Editing an antibody Fv against DnaA

The target was the chromosomal replication initiator protein DnaA from Pseudomonadota.

Target sequence: MAKSVVSIASEIDGFMKKETMTVWTLPWSQLYVVADRERIKEAFQNDLRSALKAQALEITYGTNAVTIHRDSIFQPREWKP

Starting Fv, numbered sequentially along each chain: VH: QVQLQESGPGLVKPSETLSLTCTVSGFSMKEYELHWVRQAPGKGLEWLGVIYPLGTTYYNTPFTSRLTISVDTSKNQFSLKLSSVTAADTAVYYCARESDETLAHWGQGTLVTVSS VL: EIVLTQSPDFQSVTPKEKVTITCRASQSVEIFVHWYQQKPDQSPKLLIKHASKLMSGIPSRFSGSGSGTDFTLTINSLEAEDAATYYCQQDLTDPQTFGQGTKLEIK

In silico complex, binder last:
């Protein structure tokens, strides 16, 4: 059964808190499991990104893996060659 | 229990904007993807677009410049606006809801005729 | 865009015969083809999802098969009430697309 993006984002937030993760890199197969979906289209990816932002999380959809992180806790560093 | 019902004017003049509303009941619009599909008389089904629970949309390629799909959760409604219509936009318009990633629930359809 | 081509466009069929309708995709859609039945002045009705999964309440004489580019809908023993237009649909990718339809009539 397909879950709503709000429910998915809440479950992701809860799992990351339980595991004390500020960055979670997962295989694509696990994203399908968490989302309870057989397809993950680009429009769904964008809608899920919006749901995760409400939890202060960012998601990056890589070719090999998916990364979810708590963006607000990272201090950006300047380029210094 | 899941119900979708289209409403709007049956006649629209060329070059004007076609505006339809789908009123829903028996489910939360925050949880399901919502679609518009049309069918010209005697022709096949044509997918128009989808809106996701948080407002992400995807429109079929021929309609990207003319189509807007939006949601009003306070009224249990989602809508279609198609600008600059011609006779080619004469069709029965259906709203539909996904269930388990497929279009399992459809409205009854409403005919819109584009004519001078 | 993925084009779905159905065959035949039209078929006149005797009751109790087996009917096969095909749907060919212009590129692989894996198993993500669905079949709809539409009677005159009615909205489409989902019969089969994901190539072969029969929807609840649909008679067991309907079945589907295929993967990749070639899909079939089979009506094992046609009933008079099965006179309708049948559409395949893919939703692996957006935009979603429908086949042009296959109209079945009873002889």
């Amino acid at each position: 059964m397909a879950k709503s993006v709000v429910s998915i984002a809440s479950e992701i937030d809860g799992f990351m808190k339980k595991e004390t993760m500020t960055v979670w890199t997962l295989p694509w197969s696990q994203l399908y499991v968490v989302a309870d979906r057989e397809r993950i289209k680009e429009a769904f990816q964008n809608d899920l990104r919006s749901a995760l932002k409400a939890q202060a999380l960012e998601i990056t959809y890589g070719t090999n893996a998916v990364t979810i992180h708590r963006d607000s806790i990272f201090q950006p560093r300047e380029w210094k060659p | 229990q899941v119900q979708l019902q289209e409403s709007g004017p049956g006649l629209v003049k060329p070059s004007e904007t076609l505006s339809l509303t789908c009123t829903v009941s028996g489910f939360s619009m925050k949880e399901y993807e919502l679609h518009w599909v049309r069918q010209a008389p005697g022709k096949g089904l044509e997918w128009l677009g989808v809106i996701y629970p948080l407002g992400t949309t995807y429109y079929n390629t021929p309609f990207t410049s003319r189509l807007t799909i939006s949601v009003d959760t306070s009224k249990n409604q989602f809508s279609l606006k198609l600008s600059s219509v011609t006779a080619a936009d004469t069709a029965v318009y259906y709203c539909a809801r996904e269930s388990d990633e497929t279009l399992a629930h459809w409205g009854q359809g409403t005919l819109v005729t584009v004519s001078s | 865009e993925i084009v779905l081509t159905q065959s035949p466009d039209f078929q006149s069929v005797t009751p109790k015969e087996k009917v096969t309708i095909t749907c060919r995709a212009s590129q692989s859609v894996e198993i993500f083809v669905h079949w709809y039945q539409q009677k005159p002045d009615q909205s489409p009705k989902l019969l089969i999802k994901h190539a072969s999964k029969l929807m609840s309440g649909i008679p067991s004489r309907f079945s589907g098969s295929g993967s990749g580019t070639d899909f079939t809908l089979t009506i094992n023993s046609l009933e008079a009430e099965d006179a309708a237009t049948y559409y395949c649909q893919q939703d692996l990718t957006d935009p979603q697309t429908f086949g042009q339809g296959t109209k079945l009539e009873i002889k």

Every structure and binding outcome here came from prediction, and none was measured.

The first mutant combined VH L103I in CDR-H3 with VL T93N in CDR-L3, and it ranked better than the starting design. One edit moved a branch in a hydrophobic side chain, and the other exchanged a hydroxyl for an amide. Neither position made lasting contact with DnaA before or after, so the contacts did not explain the gain. This mutant became the template, the design on which further edits were made and judged.

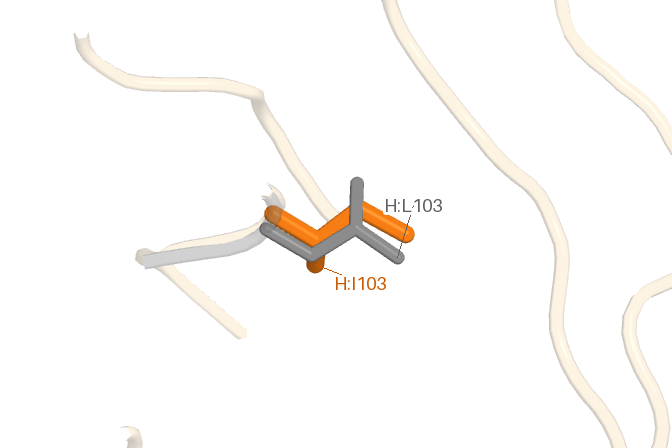
VH L103I, with the old side chain gray and the new one orange; target residues, blue in close-ups, are too distant to appear here. Each close-up shows one of several predicted models, with close polar atoms joined by dashes; some don't hold up in repeat predictions, and the text doesn't count them.

With VH P53Y in CDR-H2 and VL F32R in CDR-L1, predicted binding was far weaker. VH Pro53 had only grazed target Asp47, while VL Phe32 had rested against target Glu38 and Arg39. The mutant could not be placed reliably on DnaA. Removing a rigid proline or putting a positive charge beside target Arg39 may have been responsible.

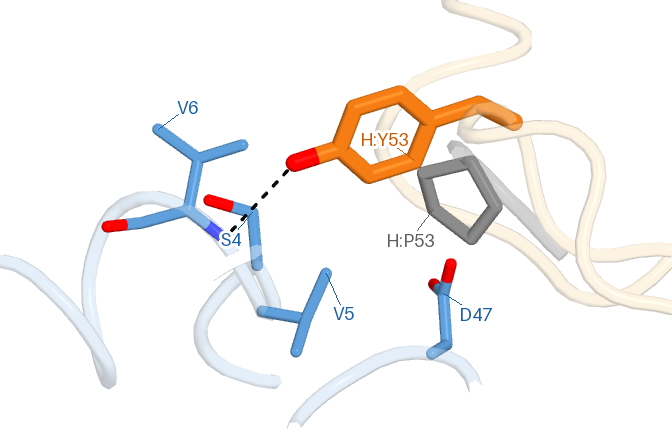
VH P53Y with target Ser4, Val5, Val6 and Asp47.

The adjacent CDR-H2 edits VH G55S and T56H were computed to be very unfavorable. VH Thr56 had lain against target Ala43 and Asp47, hydrogen bonding to the aspartate through both backbone and side chain. Histidine still touched Asp47 but bonded instead to target Ser50 and the Asn46 backbone, while position 55 stayed marginal. VH Tyr58 gained contacts with target Ala43 and Asn46, but VH Glu101 lost its salt bridge to target Arg39. The new contacts apparently could not replace the old ones.

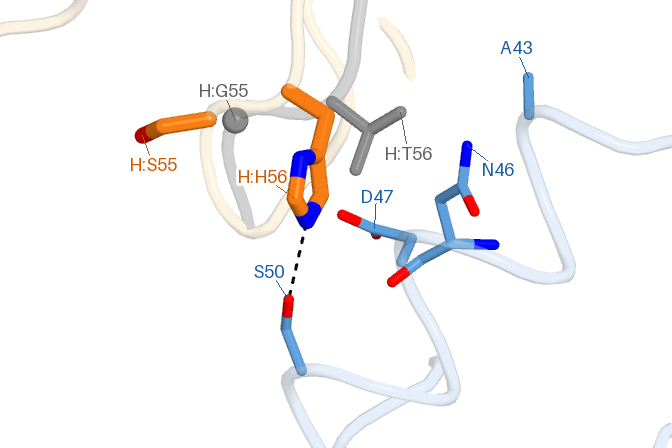
VH G55S and T56H with target Ala43, Asn46, Asp47 and Ser50.

VL D91E and L92Q, both in CDR-L3, made the modelled interaction weaker. VL Asp91 had formed a salt bridge with target Arg39 and used its backbone to hydrogen bond to Arg39 and Lys41. Glutamate, one carbon longer, hardly reached either. VL Gln92 kept the leucine's contact with Arg39 and added hydrogen bonding, but VH Glu101 lost its salt bridge there. Keeping the charge was seemingly not enough to keep the geometry.

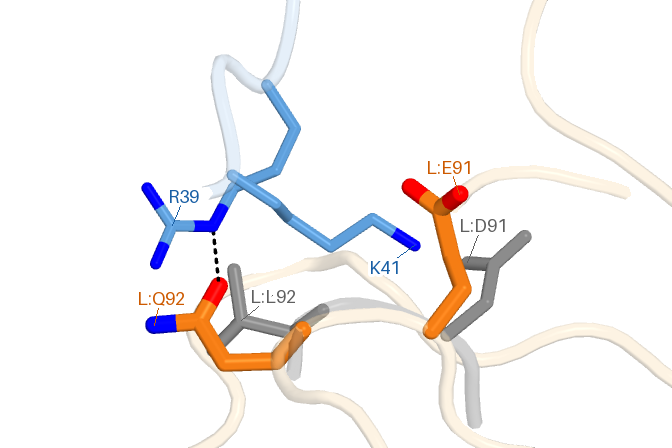
VL D91E and L92Q with target Arg39 and Lys41.

A mutant carrying VH E33D, VL F32Y and VL L92D ranked far worse. In the template, VH Glu33 in CDR-H1 formed a salt bridge with target Arg37, and VL Phe32 and Leu92 both leaned on target Arg39. No dependable complex emerged. The shorter acid may have fallen short of Arg37, but its effect could not be separated from the added polarity near Arg39.

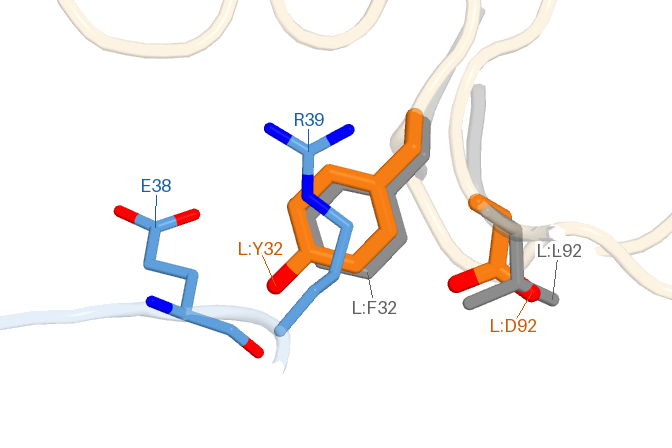
VL F32Y and L92D laid onto the template's pose, with target Glu38 and Arg39.

Pairing VH E101D with VL L92D was predicted to be very harmful. From CDR-H3, VH Glu101 had lain along target Arg37, hydrogen bonded to the backbone of Glu38 and Arg39, and formed a salt bridge with Arg39. Aspartate traded all this for a salt bridge with Arg37. VL Asp92 scarcely met the target, although VL Lys53 gained a salt bridge to target Glu38. Glutamate's extra length probably mattered for reaching into this target loop.

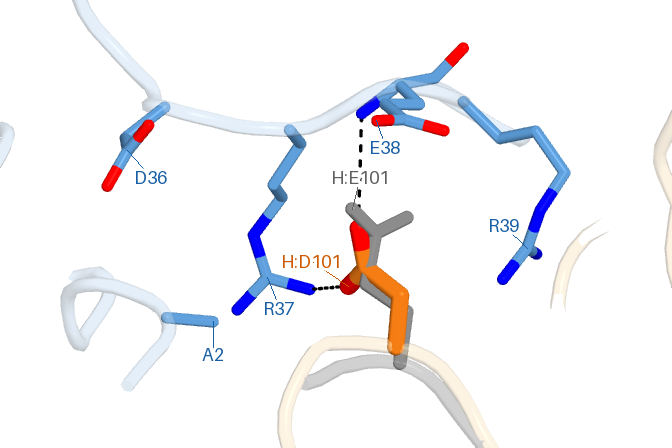
VH E101D with target Asp36, Arg37, Glu38 and Arg39.

After VL H50R in CDR-L2 and VL Q96W in CDR-L3, the modelled interaction got much weaker. Both original residues had been at the fringe of contact. The arginine settled against target Glu38, while the tryptophan only brushed target Arg39 and Lys41. Elsewhere, packing around Glu38 and Arg39 increased, but VH Thr56 lost its bond to the target Asp47 backbone and VH Asp100 came off target Met1. The added bulk may have shifted the whole Fv.

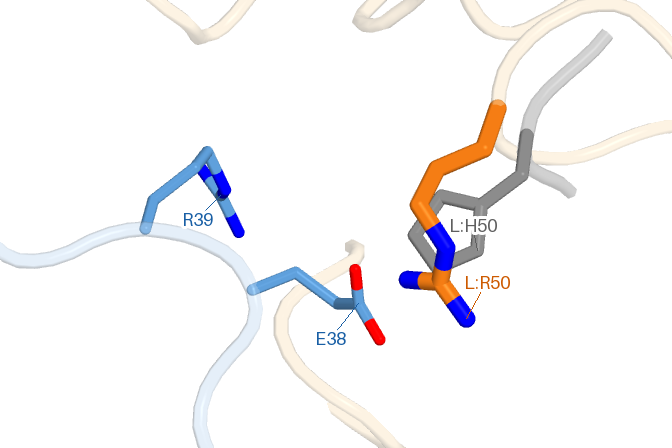
VL H50R with target Glu38 and Arg39.

The CDR-H3 edits VH E101K and T102V ranked far worse. VH Thr102 had been only loosely near target Arg39, whereas VH Glu101 had engaged it closely. The prediction gave no trustworthy arrangement, but a lysine facing target Arg37 and Arg39 would plausibly have turned attraction into repulsion.

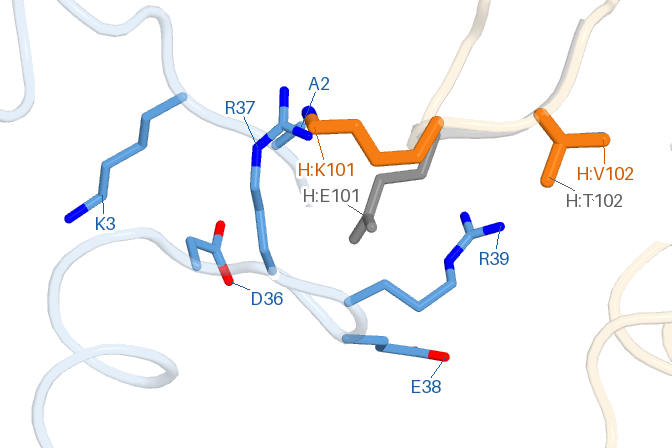
VH E101K and T102V laid onto the template's pose, with target Arg37, Glu38 and Arg39.

For VH G55T with T56S, predicted binding was much weaker. Both positions had faced target Asp47, and the mutant's placement was too uncertain to assign new contacts. Serine kept threonine's hydroxyl but lacked the methyl group that may have helped it sit against target Ala43 and Asp47. A branched residue at VH position 55 could also have strained the loop.

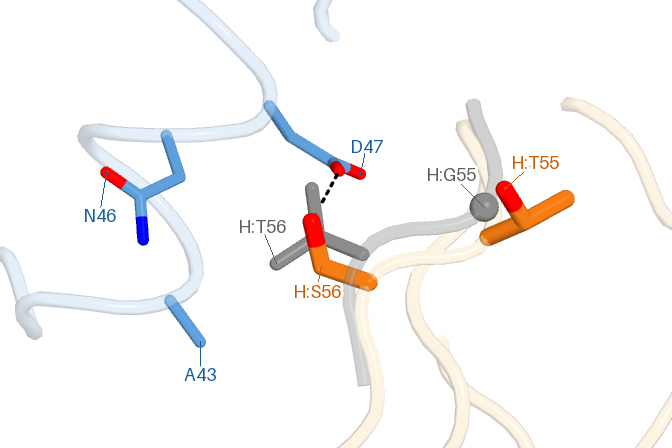
VH G55T and T56S with target Ala43, Asn46 and Asp47.

VH E31Y, VH E101Y and VL D94W replaced acids with aromatics, a combination computed to be highly unfavorable. VH Glu31 in CDR-H1 had touched target Ser4, while VH Glu101 and VL Asp94 had formed salt bridges with target Arg39 and Lys41, respectively. No reliable binding mode was found. Large neutral rings were probably a poor match for this basic loop.

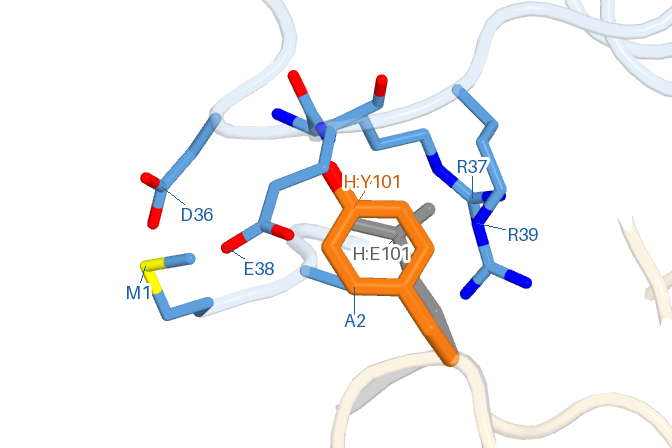
VH E101Y laid onto the template's pose, with target Arg37, Glu38 and Arg39.

VH G55D and VL Q96E each introduced an acid, and predicted binding was stronger. VL Gln96 had only skimmed target Lys41, but the similarly sized glutamate formed a salt bridge with it. VH Asp55, like the glycine, made little contact with target Asp47. Nearby, VH Pro53 came against target Val5 and VH Leu54 eased off Asp47. The new charge pair was the likeliest explanation, though neither edit was tested alone. Both were carried into the template.

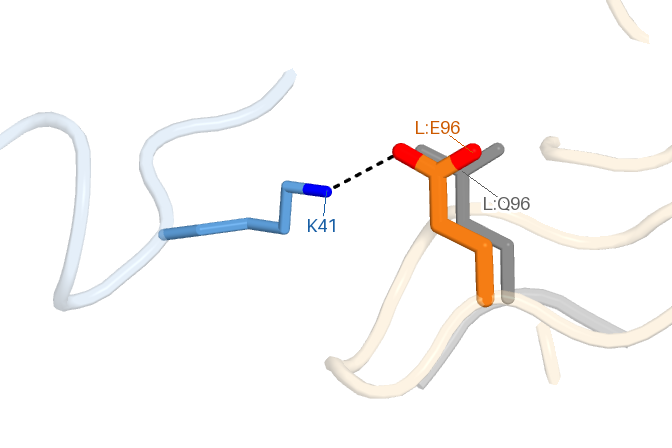
VL Q96E with target Lys41.

The mutant with VH P53R, VH T56N and VL F32W ranked far worse than this new template. It altered the proline against target Val5, the threonine bonded to target Asp47 and the ring over target Glu38 and Arg39. Without a credible model of the complex, the cause stayed open, although larger side chains may have crowded either patch.

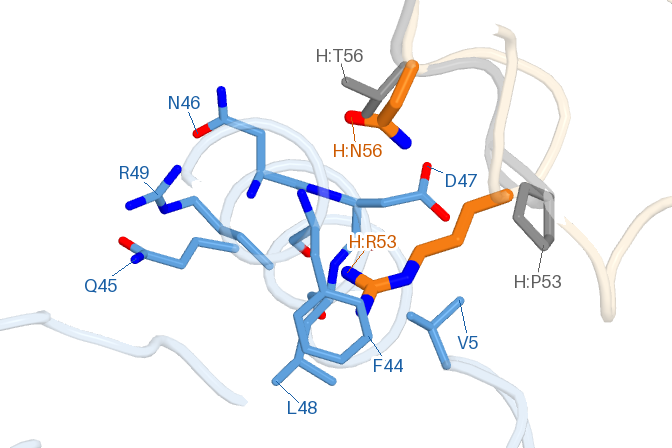
VH P53R and T56N laid onto the template's pose, with target Val5, Phe44, Asn46 and Asp47.

Together, VH D100V and VL L92E were predicted to be very harmful. VH Asp100 in CDR-H3 had contacted target Met1 and hydrogen bonded to the Ala2 backbone. Valine, whose side chain cannot hydrogen bond, hardly touched either. VL Glu92 gave up the leucine's contact with target Arg39 and formed no salt bridge, despite the basic residues nearby. A looser hold on the target's N-terminus may have contributed.

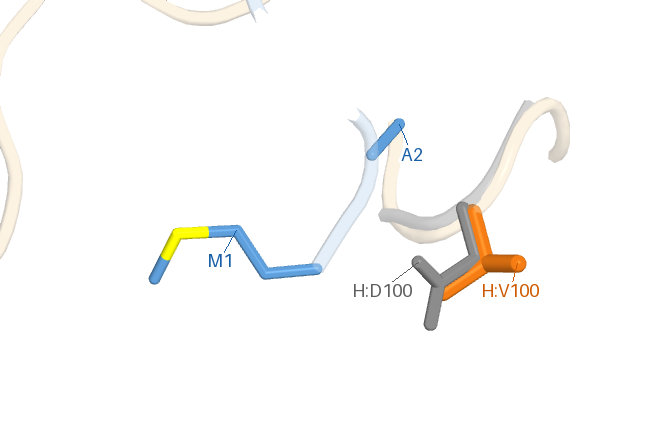
VH D100V with target Met1 and Ala2.

VH E33Y with Y52H left the modelled interaction far weaker. The first edit removed the acid paired with target Arg37. The second put a smaller, more polar ring where VH Tyr52 in CDR-H2 had covered Ala43, Phe44 and Asp47 on a target helix. Either loss could have mattered, as the mutant had no well-defined position on DnaA.

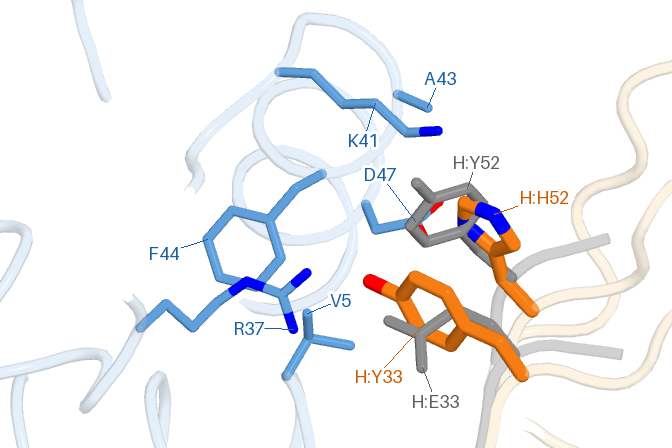
VH E33Y and Y52H with target Arg37, Ala43, Phe44 and Asp47.

VL E30D in CDR-L1, combined with VL L92K and P95L in CDR-L3, was computed to be favorable. Positions 30 and 95 had no persistent target contact in either form, and Lys92 only grazed target Arg39, where leucine had packed. VL Asp94 gave up its salt bridge with target Lys41 and bonded to the backbone of target Glu42, close to that residue's like charge. VH Tyr58 came against target Ala43. Replacing the proline may have let CDR-L3 resettle, but these mixed changes gave no clear explanation. All three edits entered the template.

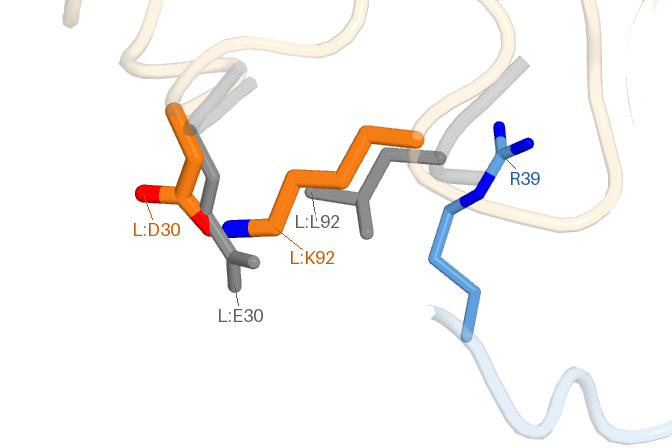
VL L92K and E30D with target Arg39.

Against that template, VL F32I with N93S ranked worse. VL Phe32 had spanned target Glu38 and Arg39, whereas isoleucine held only Arg39. Serine, like asparagine, stayed at the edge of target Lys41. VH Glu101 and VL His50 picked up contact with Glu38, while VH Leu54 lost target Val5. A flat ring may have covered this stretch better than a branched chain.

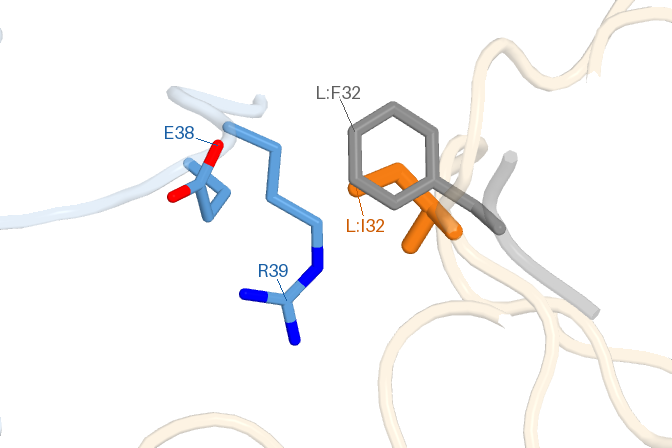
VL F32I with target Glu38 and Arg39.

With VH Y52L and VL F32W, predicted binding was weaker. Leucine kept target Ala43 and Asp47 but lost Phe44, while tryptophan touched the same residues as phenylalanine had. Other CDR-H2 residues gained contacts along the helix, but VH Glu31 left target Ser4, and VH Asp100 and Glu101 lost bonds to the backbones of target Ala2 and Glu38. Losing the aromatic contact with Phe44 may have changed how the Fv sat.

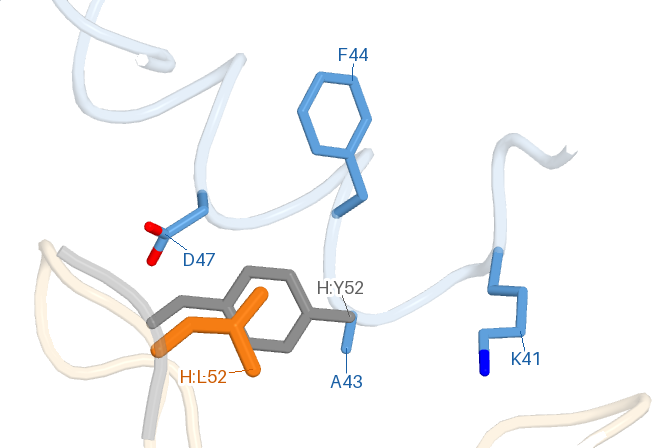
VH Y52L with target Ala43, Phe44 and Asp47.

A mutant combining VH Y52F, VH T56N and VL D94S ranked far worse. The edits removed the tyrosine's hydroxyl, replaced the threonine at target Asp47, and took away the aspartate that bonded to the backbone of target Glu42 and Ala43. The complex could not be modelled with confidence, so disrupted hydrogen bonding was only a plausible cause.

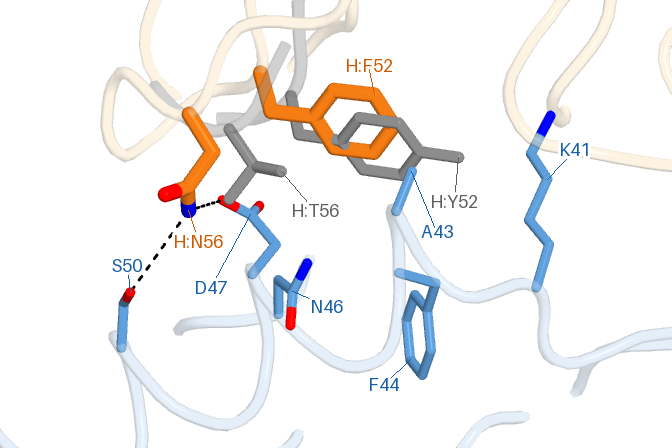
VH Y52F and T56N with target Ala43, Phe44, Asn46 and Asp47.

The best design carried VH G55D and L103I with VL E30D, L92K, T93N, P95L and Q96E. It ranked far better than the start, and its interface was predicted with confidence.

Final Fv: VH: QVQLQESGPGLVKPSETLSLTCTVSGFSMKEYELHWVRQAPGKGLEWLGVIYPLDTTYYNTPFTSRLTISVDTSKNQFSLKLSSVTAADTAVYYCARESDETIAHWGQGTLVTVSS VL: EIVLTQSPDFQSVTPKEKVTITCRASQSVDIFVHWYQQKPDQSPKLLIKHASKLMSGIPSRFSGSGSGTDFTLTINSLEAEDAATYYCQQDKNDLETFGQGTKLEIK

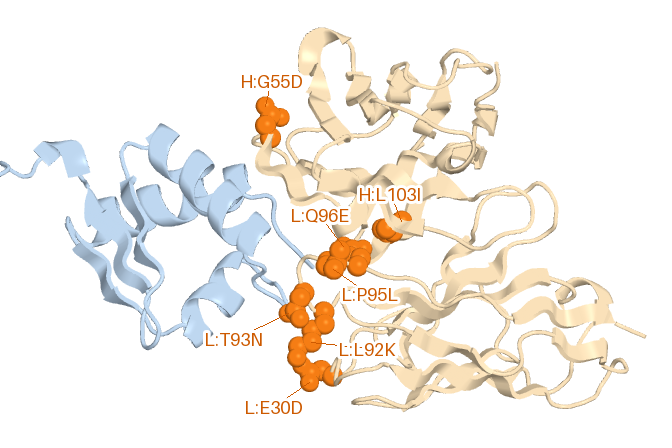
The final complex, with the target pale blue, the binder pale orange and side chains that differ from the start as orange spheres.

Overall, the predictions favored well-placed acids around the target's basic loop: VH Glu33 for Arg37, VH Glu101 and VL Asp91 for Arg39, and VL Glu96 for Lys41, with the ring of VL Phe32 over Glu38 and Arg39. Along the target helix, they favored aromatic VH Tyr52 at Phe44, hydrophobic VH Leu54 at Ser50 and Ala51, and small, hydrogen-bonding VH Thr56 at Asp47. VH Asp100 and VL Asp94 added bonds to the target backbone.

Predicted binding was weaker in mutants that resized or removed those acids, replaced VH Pro53, Tyr52 or Thr56 or VL Phe32, or put an acid at VL position 92. Because edits always came in groups, these remained inferences about individual positions. The computed gains came from keeping the central side chains and editing their neighbors.